# Redesigning a nanobody against a DUF3788 domain protein

The target is a DUF3788 domain-containing protein from Bacteroidota, and the chain shown may be one domain of it. DUF marks a domain of unknown function.

Target sequence: MEAQMLLRDADIFPSDKILEEALGKNIHNVLLSFLEAVTNKEYGLVIEWRYYNDGKAWLGKAVYKKKTIFWLSVWEGFFKTSFFFTEKHLEAIAELDISETIKDEFAKAKTIGKLISMIFDVNKEDQLDDLLTVVRFKKSLK

The binder is a nanobody, numbered sequentially along the chain shown.

Starting binder sequence: QVQLVESGGGLVQAGGSLRLSCAASGSTKDFEAMGWYRQAPGKQRELVAAIDSEGEIDYADSVKGRFTLSRDNAKNTVYLQMNSLKPEDTAVYYCNVFAFFSYWGQGTQVTVSS

In silico complex, binder last:
Amino acid sequence: MEAQMLLRDADIFPSDKILEEALGKNIHNVLLSFLEAVTNKEYGLVIEWRYYNDGKAWLGKAVYKKKTIFWLSVWEGFFKTSFFFTEKHLEAIAELDISETIKDEFAKAKTIGKLISMIFDVNKEDQLDDLLTVVRFKKSLK
Amino acid sequence: QVQLVESGGGLVQAGGSLRLSCAASGSTKDFEAMGWYRQAPGKQRELVAAIDSEGEIDYADSVKGRFTLSRDNAKNTVYLQMNSLKPEDTAVYYCNVFAFFSYWGQGTQVTVSS
């Protein structure tokens, strides 16, 4: 089954209402919980939405002090967080307290230049603990 | 929203130098990596040098010590200084920016004659 990327109209900003219409109530609630957690004082991230003409979609960029932590995209049936790492991070990622499924997918990920992607397709609240662990890890990198 | 303008290619004799530049319009704080790839006739496109968002630079083994990537943050521009050029460096050089989507320049020909 092939998922479709959403938020593809440059004239329609991804307001909270638009996000709920795209994701449905349940997944939108998961997104709200995630965004509340990462934008609080402890995490301190800011979400910057922008339309990218070359990909014809709105993307959210989660930023901490000018450092990109993850990219947020909206798809049919889930929202996606995309983290980018390099080979120097492999050993530390292997030691993270996150599911082996995520680690296995990361180990097999296709590189983009020297970048290695770590992807979460999120549609359930029980995925958030792992996701937040990776957010904290990425924030800690220099 | 990211547009790449490349310059600096050309014909040079072995042992010579060239400096490539790539100016990105839009915000460079949107990129995860920026740099240069090259493709010689009959070969696959290969990474030459890239800088990531942490400022760490990676070079292909074949160019280490001869090529230097640098970045001017104020101008959203990366430069590739190519010294001690060899005929095997002959290729089309492409600027690349990765920011969730991958963006490529038009390519600039570098030809190194013996």

The site on the target is a greasy strand surface bordered by charge. Leu59, Trp71 and Phe84 lie on strands, and Ile112 and Leu115 on a nearby loop. Around them sit Lys61, Lys66, Lys88, Lys114 and Lys138, with acidic Asp54 at one edge. In the starting binder, Phe98, Phe100 and Phe101 of CDR3 cover the greasy part, while acidic residues of CDR1 and CDR2 face basic ones. Both the structures and the shifts in binding described here are computed by a model; none has been measured.

Each mutant is compared with the incumbent, the best design so far.

## 1. Asp58Asn and Phe98Trp

Asp58, in CDR2, touches the target's Lys114. Phe98, in CDR3, sits against Phe84, Ile112 and Leu115. Of the two, the incumbent and the Asp58Asn, Phe98Trp mutant, the predicted better binder is the incumbent, which stays. Asn58 and Trp98 keep the same neighbors, but Ala33 of the binder loses Leu115. Asn gives up a negative charge beside a lysine, and Trp may be too bulky for its pocket; the pair cannot be separated.

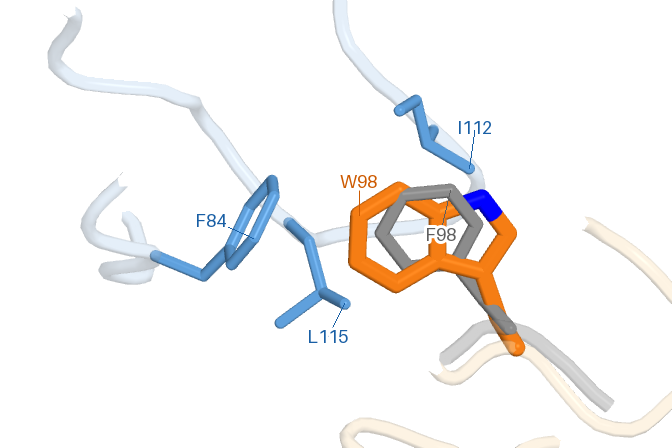
Close-up of Phe98Trp, with the old side chain gray, the new one orange, and target residues Phe84, Ile112 and Leu115 blue. These views use one predicted model apiece and draw its polar contacts as dashes; the description keeps to bonds found in a majority of the models.

## 2. Lys29Asp and Asp58Tyr

Lys29, in CDR1, makes only marginal contact with the target's Thr68, and Asp58 again touches Lys114. The Lys29Asp, Asp58Tyr mutant should bind the target more tightly than the incumbent, by the model's reckoning, and both substitutions are carried forward. Asp29 now lies at the fringe of Lys61, Tyr58 covers Lys114, and the binder's Leu47 gains Gly113. Tyr probably offers more surface than Asp, though the gain belongs to the pair.

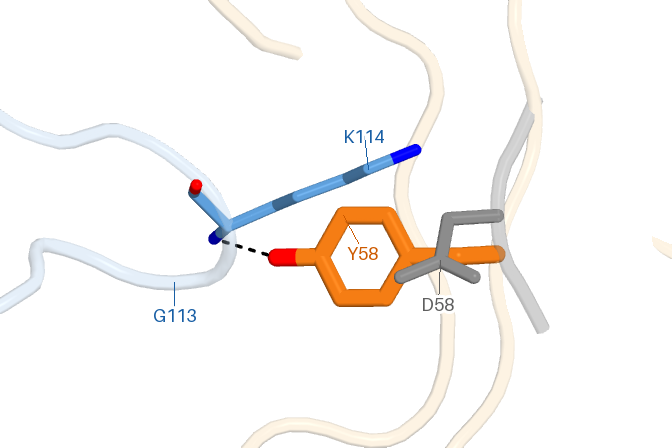
Close-up of Asp58Tyr beside target residues Gly113 and Lys114.

## 3. Phe98His

Phe98 still rests on Phe84, Ile112 and Leu115 of the target. In this model, Phe98His appears to leave the binder worse at binding the target, so the incumbent stands. His98 reaches the same three residues, and Tyr103 of the binder even gains a hydrogen bond to Asp54, while Phe100 loses Ser82. The likely reason is polarity: the imidazole ring is less at home than a phenyl ring among greasy neighbors.

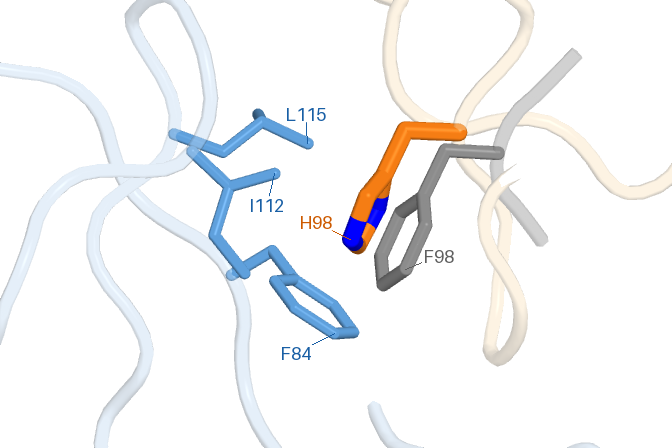
Close-up of Phe98His with target residues Phe84, Ile112 and Leu115.

## 4. Phe98Ile and Ser102Lys

Phe98 has the contacts just described, and Ser102, also in CDR3, has no steady contact with the target. After Phe98Ile and Ser102Lys, the predicted affinity for the target is lower, and neither is kept. Ile98 holds Ile112 and Leu115 but lets go of Phe84; Lys102 now lies against Ile112. Ile is smaller than Phe and has no aromatic ring, which may explain the lost contact, but Lys102 could share the blame.

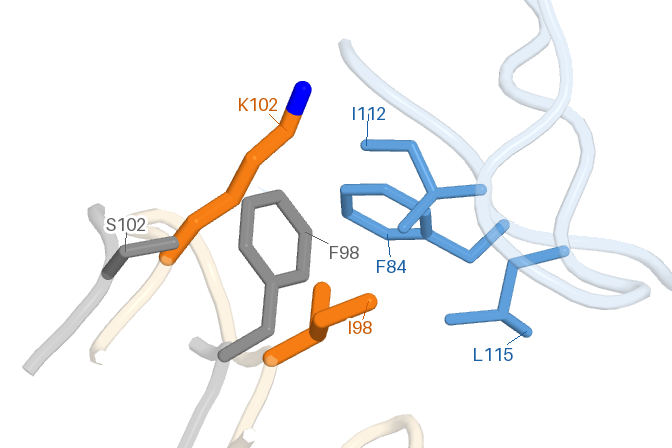
Close-up of Phe98Ile and Ser102Lys with target residues Phe84, Ile112 and Leu115.

## 5. Phe100Tyr and Phe101Arg

Phe100 lies against Leu59 and Trp71 of the target, and Phe101 covers Tyr52, Gly55 and Leu59. With Phe100Tyr and Phe101Arg, predicted binding holds steady, and the incumbent is retained. Tyr100 gains a hydrogen bond to Asp54, and Arg101 forms a salt bridge with the same residue. Elsewhere, the binder's Asp30 loses its salt bridge with Arg50, and Glu32 its hydrogen bond to Trp71. New polar contacts may simply be offsetting lost ones.

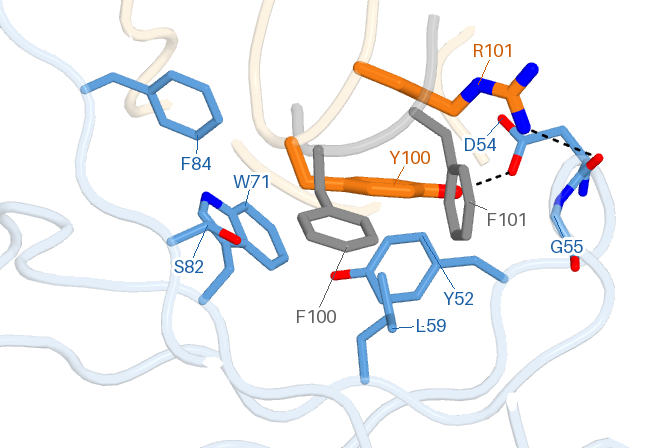
Close-up of Phe100Tyr and Phe101Arg, with target residues including Tyr52, Asp54, Leu59 and Trp71.

## 6. Asp30Gly

Asp30, in CDR1, forms salt bridges with Arg50 and Lys61 of the target. Should the binder carry Asp30Gly, its affinity for the target is expected to rise, and the substitution joins the incumbent. Gly30 makes a hydrogen bond to Thr68 through its own backbone, and the binder's Glu54 gains contact with Lys88. The contacts do not fully explain a gain that costs two salt bridges; perhaps those surface charge pairs repaid little of the cost of shedding water.

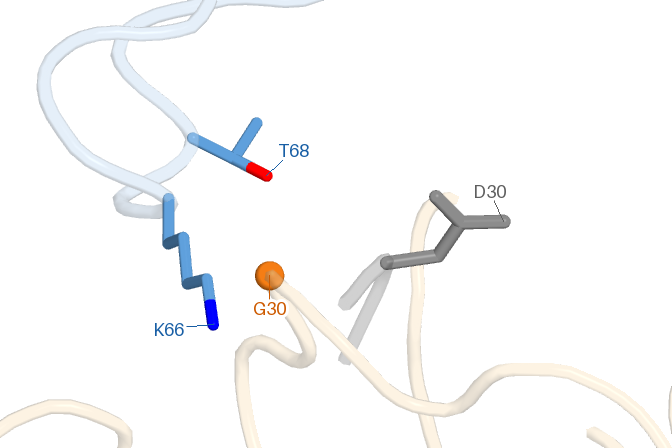
Close-up of Asp30Gly near target residues Lys66 and Thr68, with the old binder laid onto the new pose.

## 7. Phe100Leu and Phe101Tyr

Phe100 now touches Leu59, Trp71, Ser82 and Phe84 of the target, and Phe101 touches Tyr52, Asp54, Gly55 and Leu59. Of the two, the incumbent and the Phe100Leu, Phe101Tyr mutant, the model's better binder is the incumbent. Leu100 loses only Ser82, and Tyr101 keeps every neighbor. Leu is smaller than Phe and may fill the greasy patch less fully, but the contacts change little and the two effects are not separated.

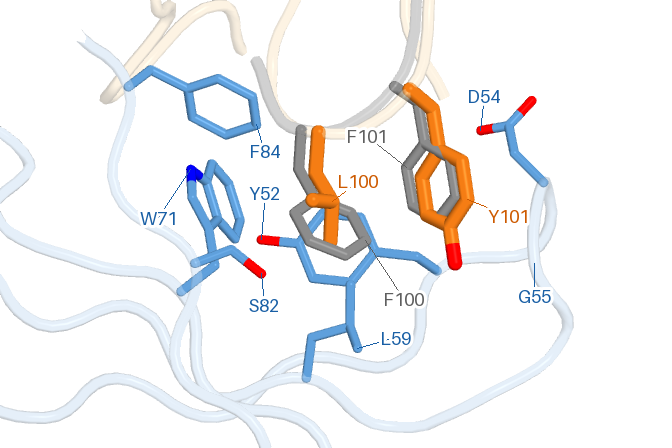
Close-up of Phe100Leu and Phe101Tyr, with target residues including Tyr52, Leu59, Trp71 and Phe84.

## 8. Ala33Leu and Ala99Asp

Ala33, in CDR1, touches Leu115 of the target; Ala99, in CDR3, only grazes Trp71. The Ala33Leu, Ala99Asp mutant should bind the target more tightly than the incumbent, according to the prediction, and becomes the new incumbent. Leu33 spreads over Gly113, Lys114 and Leu115. Asp99 forms a salt bridge with Lys61 and lies against Trp71, while Asp29 pairs with Lys66. Added greasy surface and added charge pairing are both plausible causes, and they arrive together.

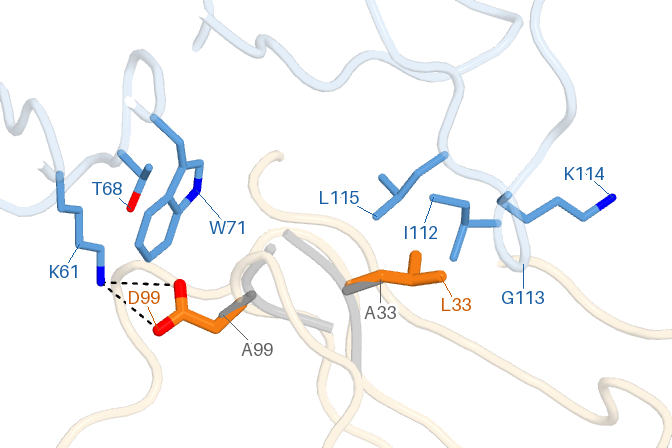
Close-up of Ala33Leu and Ala99Asp, with target residues including Lys61, Trp71, Lys114 and Leu115.

## 9. Phe101Asp and Tyr103Pro

Phe101 covers Tyr52, Asp54, Gly55 and Leu59 of the target, and Tyr103, also in CDR3, lightly touches Tyr52 and Asp54. In this model, Phe101Asp with Tyr103Pro appears to leave the binder far worse at binding the target, and the incumbent stays. Asp101 keeps Tyr52 and hydrogen-bonds to the backbone of Asp54, Pro103 has no steady contact, and Asp99 loses Lys61. Placing an acid beside the target's own Asp54 is a likely part of the trouble.

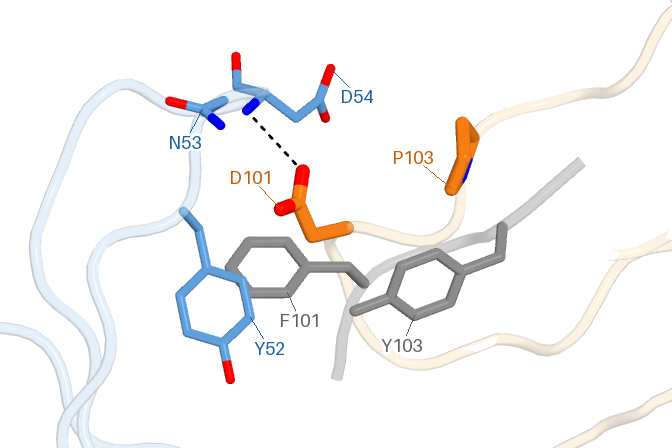
Close-up of Phe101Asp and Tyr103Pro with target residues Tyr52, Asn53 and Asp54, with the old binder laid onto the new pose.

## 10. Leu33Phe and Phe101Pro

Leu33 lies over Gly113, Lys114 and Leu115 of the target, and Phe101 has the four neighbors listed above. After Leu33Phe and Phe101Pro, the predicted affinity for the target is much lower, so neither is adopted. Phe33 retains all three of its neighbors, whereas Pro101 keeps Tyr52 and Asp54 but loses Gly55 and Leu59. Pro is smaller than Phe and covers less, which may matter most, although the larger Phe33 is not cleared.

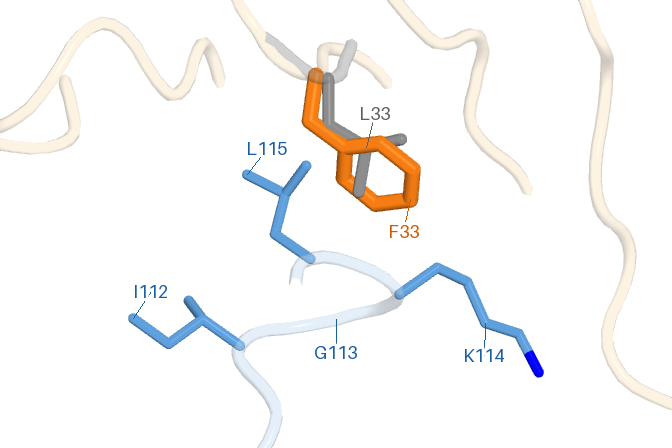
Close-up of Leu33Phe with target residues Ile112, Gly113, Lys114 and Leu115.

## 11. Tyr58Ile

Tyr58 hydrogen-bonds to Thr86 of the target and lies against both Thr86 and Lys114. With Tyr58Ile, predicted binding weakens, and Tyr58 remains. Ile58 touches only Lys114. In CDR1, Asp29 trades Lys66 for Lys61 and comes near Glu48, a like charge, while Gly30 loses its hydrogen bond to Thr68. Ile has no hydroxyl group to replace the bond to Thr86, which probably accounts for part of the loss.

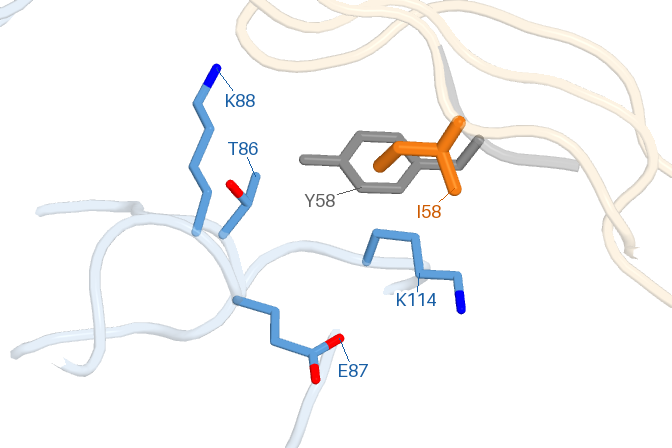
Close-up of Tyr58Ile, with target residues including Thr86, Lys88 and Lys114.

## 12. Gly30Gln

Gly30 hydrogen-bonds through its backbone to Thr68 of the target. Should the binder carry Gly30Gln, its affinity for the target is predicted to hold steady, and the incumbent is left unchanged. Gln30 makes a backbone-to-backbone hydrogen bond with Lys66 instead, and Asp29 swaps its salt bridge from Lys66 to Lys61. One set of polar contacts seems to stand in for another, with the longer side chain adding no evident contact.

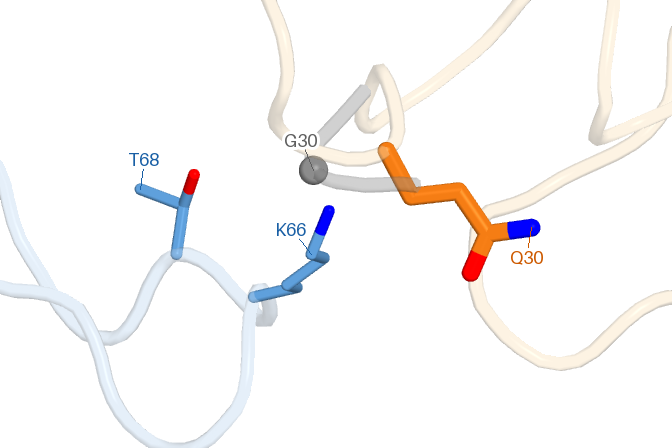
Close-up of Gly30Gln with target residues Lys66 and Thr68.

## 13. Glu56Arg

Glu56, in CDR2, sits at the margin of the target's Lys88. Of the two, the incumbent and the Glu56Arg mutant, the better binder is predicted to be the incumbent. Arg56 lies against Lys88, and the binder's Glu54 loses its contact with that lysine. More contact here is not better contact: two positive charges side by side probably repel each other.

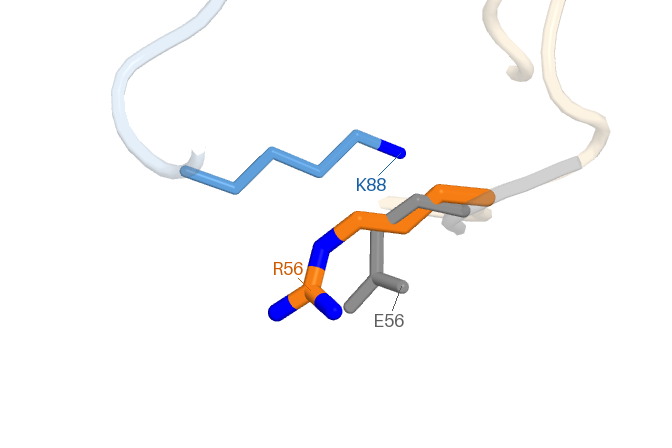
Close-up of Glu56Arg beside target residue Lys88.

## 14. Tyr58Trp and Phe101Leu

Tyr58 bonds to Thr86 and touches Lys114 of the target, while Phe101 covers Tyr52, Asp54, Gly55 and Leu59. The Tyr58Trp, Phe101Leu mutant should bind the target less tightly than the incumbent, the model suggests, so both original residues stay. Trp58 keeps Lys114 but not Thr86, and Leu101 keeps only Asp54. Both positions lose contact, so the fall cannot be assigned; the smaller Leu probably covers less of the strand surface.

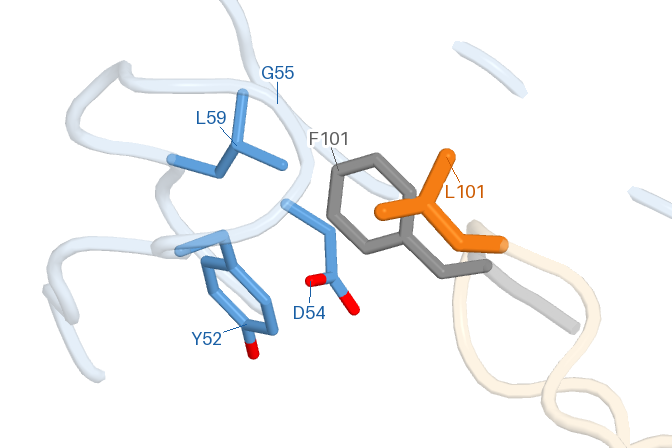
Close-up of Phe101Leu with target residues Tyr52, Asp54, Gly55 and Leu59.

## 15. Phe100Tyr

Phe100 touches Leu59, Trp71 and Phe84 of the target. In this model, Phe100Tyr appears to leave the binder no better or worse at binding the target, and Phe100 is retained. Tyr100 touches the same three residues. It preserves the aromatic ring, and the added hydroxyl group seems neither to earn a new contact nor to cost an old one.

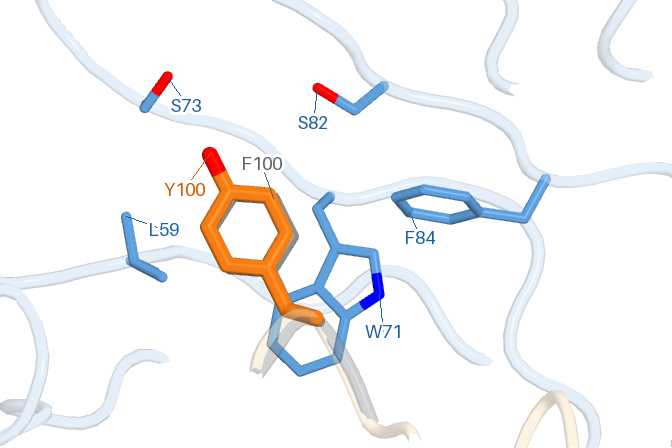
Close-up of Phe100Tyr, with target residues including Leu59, Trp71 and Phe84.

## 16. Leu33Ile and Ser53Pro

Leu33 covers Gly113, Lys114 and Leu115 of the target, and Ser53, in CDR2, just reaches Lys142. After Leu33Ile and Ser53Pro, the predicted affinity for the target is lower, and the incumbent holds its place. Ile33 loses Gly113, Pro53 has no steady contact, and Gly30 and Asp29 lose their bonds to Thr68 and Lys66. Ile branches closer to the backbone than Leu and may fit less well, but Pro53 may contribute too.

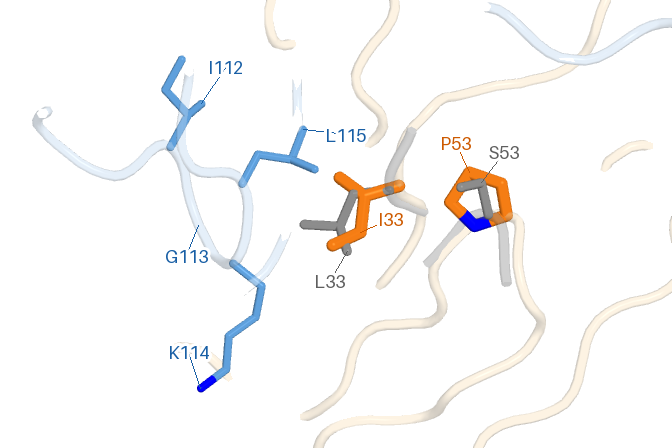
Close-up of Leu33Ile and Ser53Pro with target residues Ile112, Gly113, Lys114 and Leu115.

## 17. Phe100Met

Phe100 again starts out against Leu59, Trp71 and Phe84 of the target. With Phe100Met, predicted binding holds steady, and the incumbent is unchanged. Met100 keeps Trp71 and Phe84 and exchanges Leu59 for Ser82. Met is long, flexible and greasy, so it can plausibly fill much of the same space without an aromatic ring.

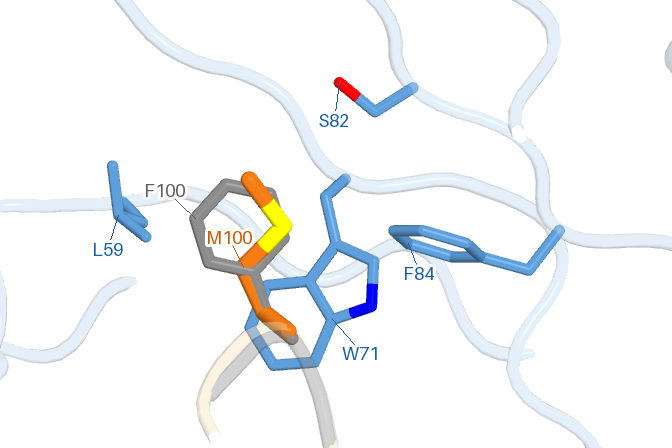
Close-up of Phe100Met with target residues Leu59, Trp71, Ser82 and Phe84.

## 18. Phe98Trp and Phe100Asp

Phe98 sits against Phe84, Ile112 and Leu115 of the target, and Phe100 against Leu59, Trp71 and Phe84. Should the binder carry Phe98Trp and Phe100Asp, its affinity for the target is predicted to fall sharply, so neither is accepted. The model gives no dependable placement for this mutant, so its contacts cannot be read. A charged Asp is a poor match for a greasy patch, which is a likely cause, though Trp98 changes alongside it.

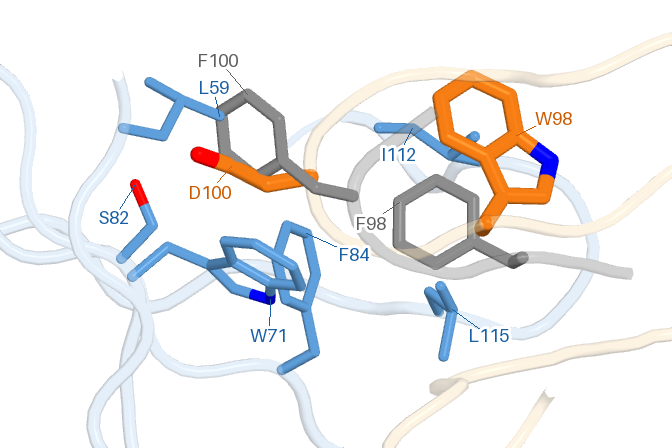
Close-up of Phe98Trp and Phe100Asp, with target residues including Leu59, Trp71, Phe84 and Leu115.

## The best design

The best design is the mutant from section 8. It carries Lys29Asp, Asp30Gly, Ala33Leu, Asp58Tyr and Ala99Asp, and is predicted to bind far better than the starting binder.

Final binder sequence: QVQLVESGGGLVQAGGSLRLSCAASGSTDGFELMGWYRQAPGKQRELVAAIDSEGEIYYADSVKGRFTLSRDNAKNTVYLQMNSLKPEDTAVYYCNVFDFFSYWGQGTQVTVSS

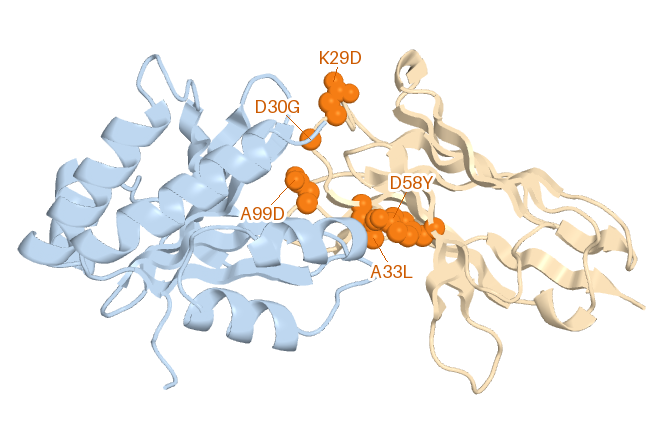
The whole final complex, with the target pale blue, the binder pale orange, and the side chains that differ from the start shown as orange spheres.

## What this target wants from a binder

The predictions favor a greasy CDR3 center. Position 98 favors Phe: His alone is worse, and Trp and Ile fare worse in pairs. Position 100 is more forgiving, accepting Phe, Tyr or Met, while Leu and Asp appear only in losing pairs. At 101, Phe covers the strand surface well, but it is never tested alone; Arg is tolerated in one pair, whereas Asp and Pro belong to the steepest losses.

Around that center, position 58 favors Tyr, which reaches both Thr86 and Lys114, and Ile alone is worse. Leu suits position 33, though its gain came together with Asp99, and the evidence against Phe and Ile there is also from pairs.

The target's lysines favor acidic partners: Asp99 for Lys61, Asp29 for Lys66, Asp52 and Glu54 for Lys88, and Glu32 for Lys138. Of these, Asp29 and Asp99 arrived in winning pairs, and the others were never varied. Arg at 56, beside Lys88, is best avoided. Yet acid is not always the answer, since Gly or Gln at 30 is predicted to serve better than Asp.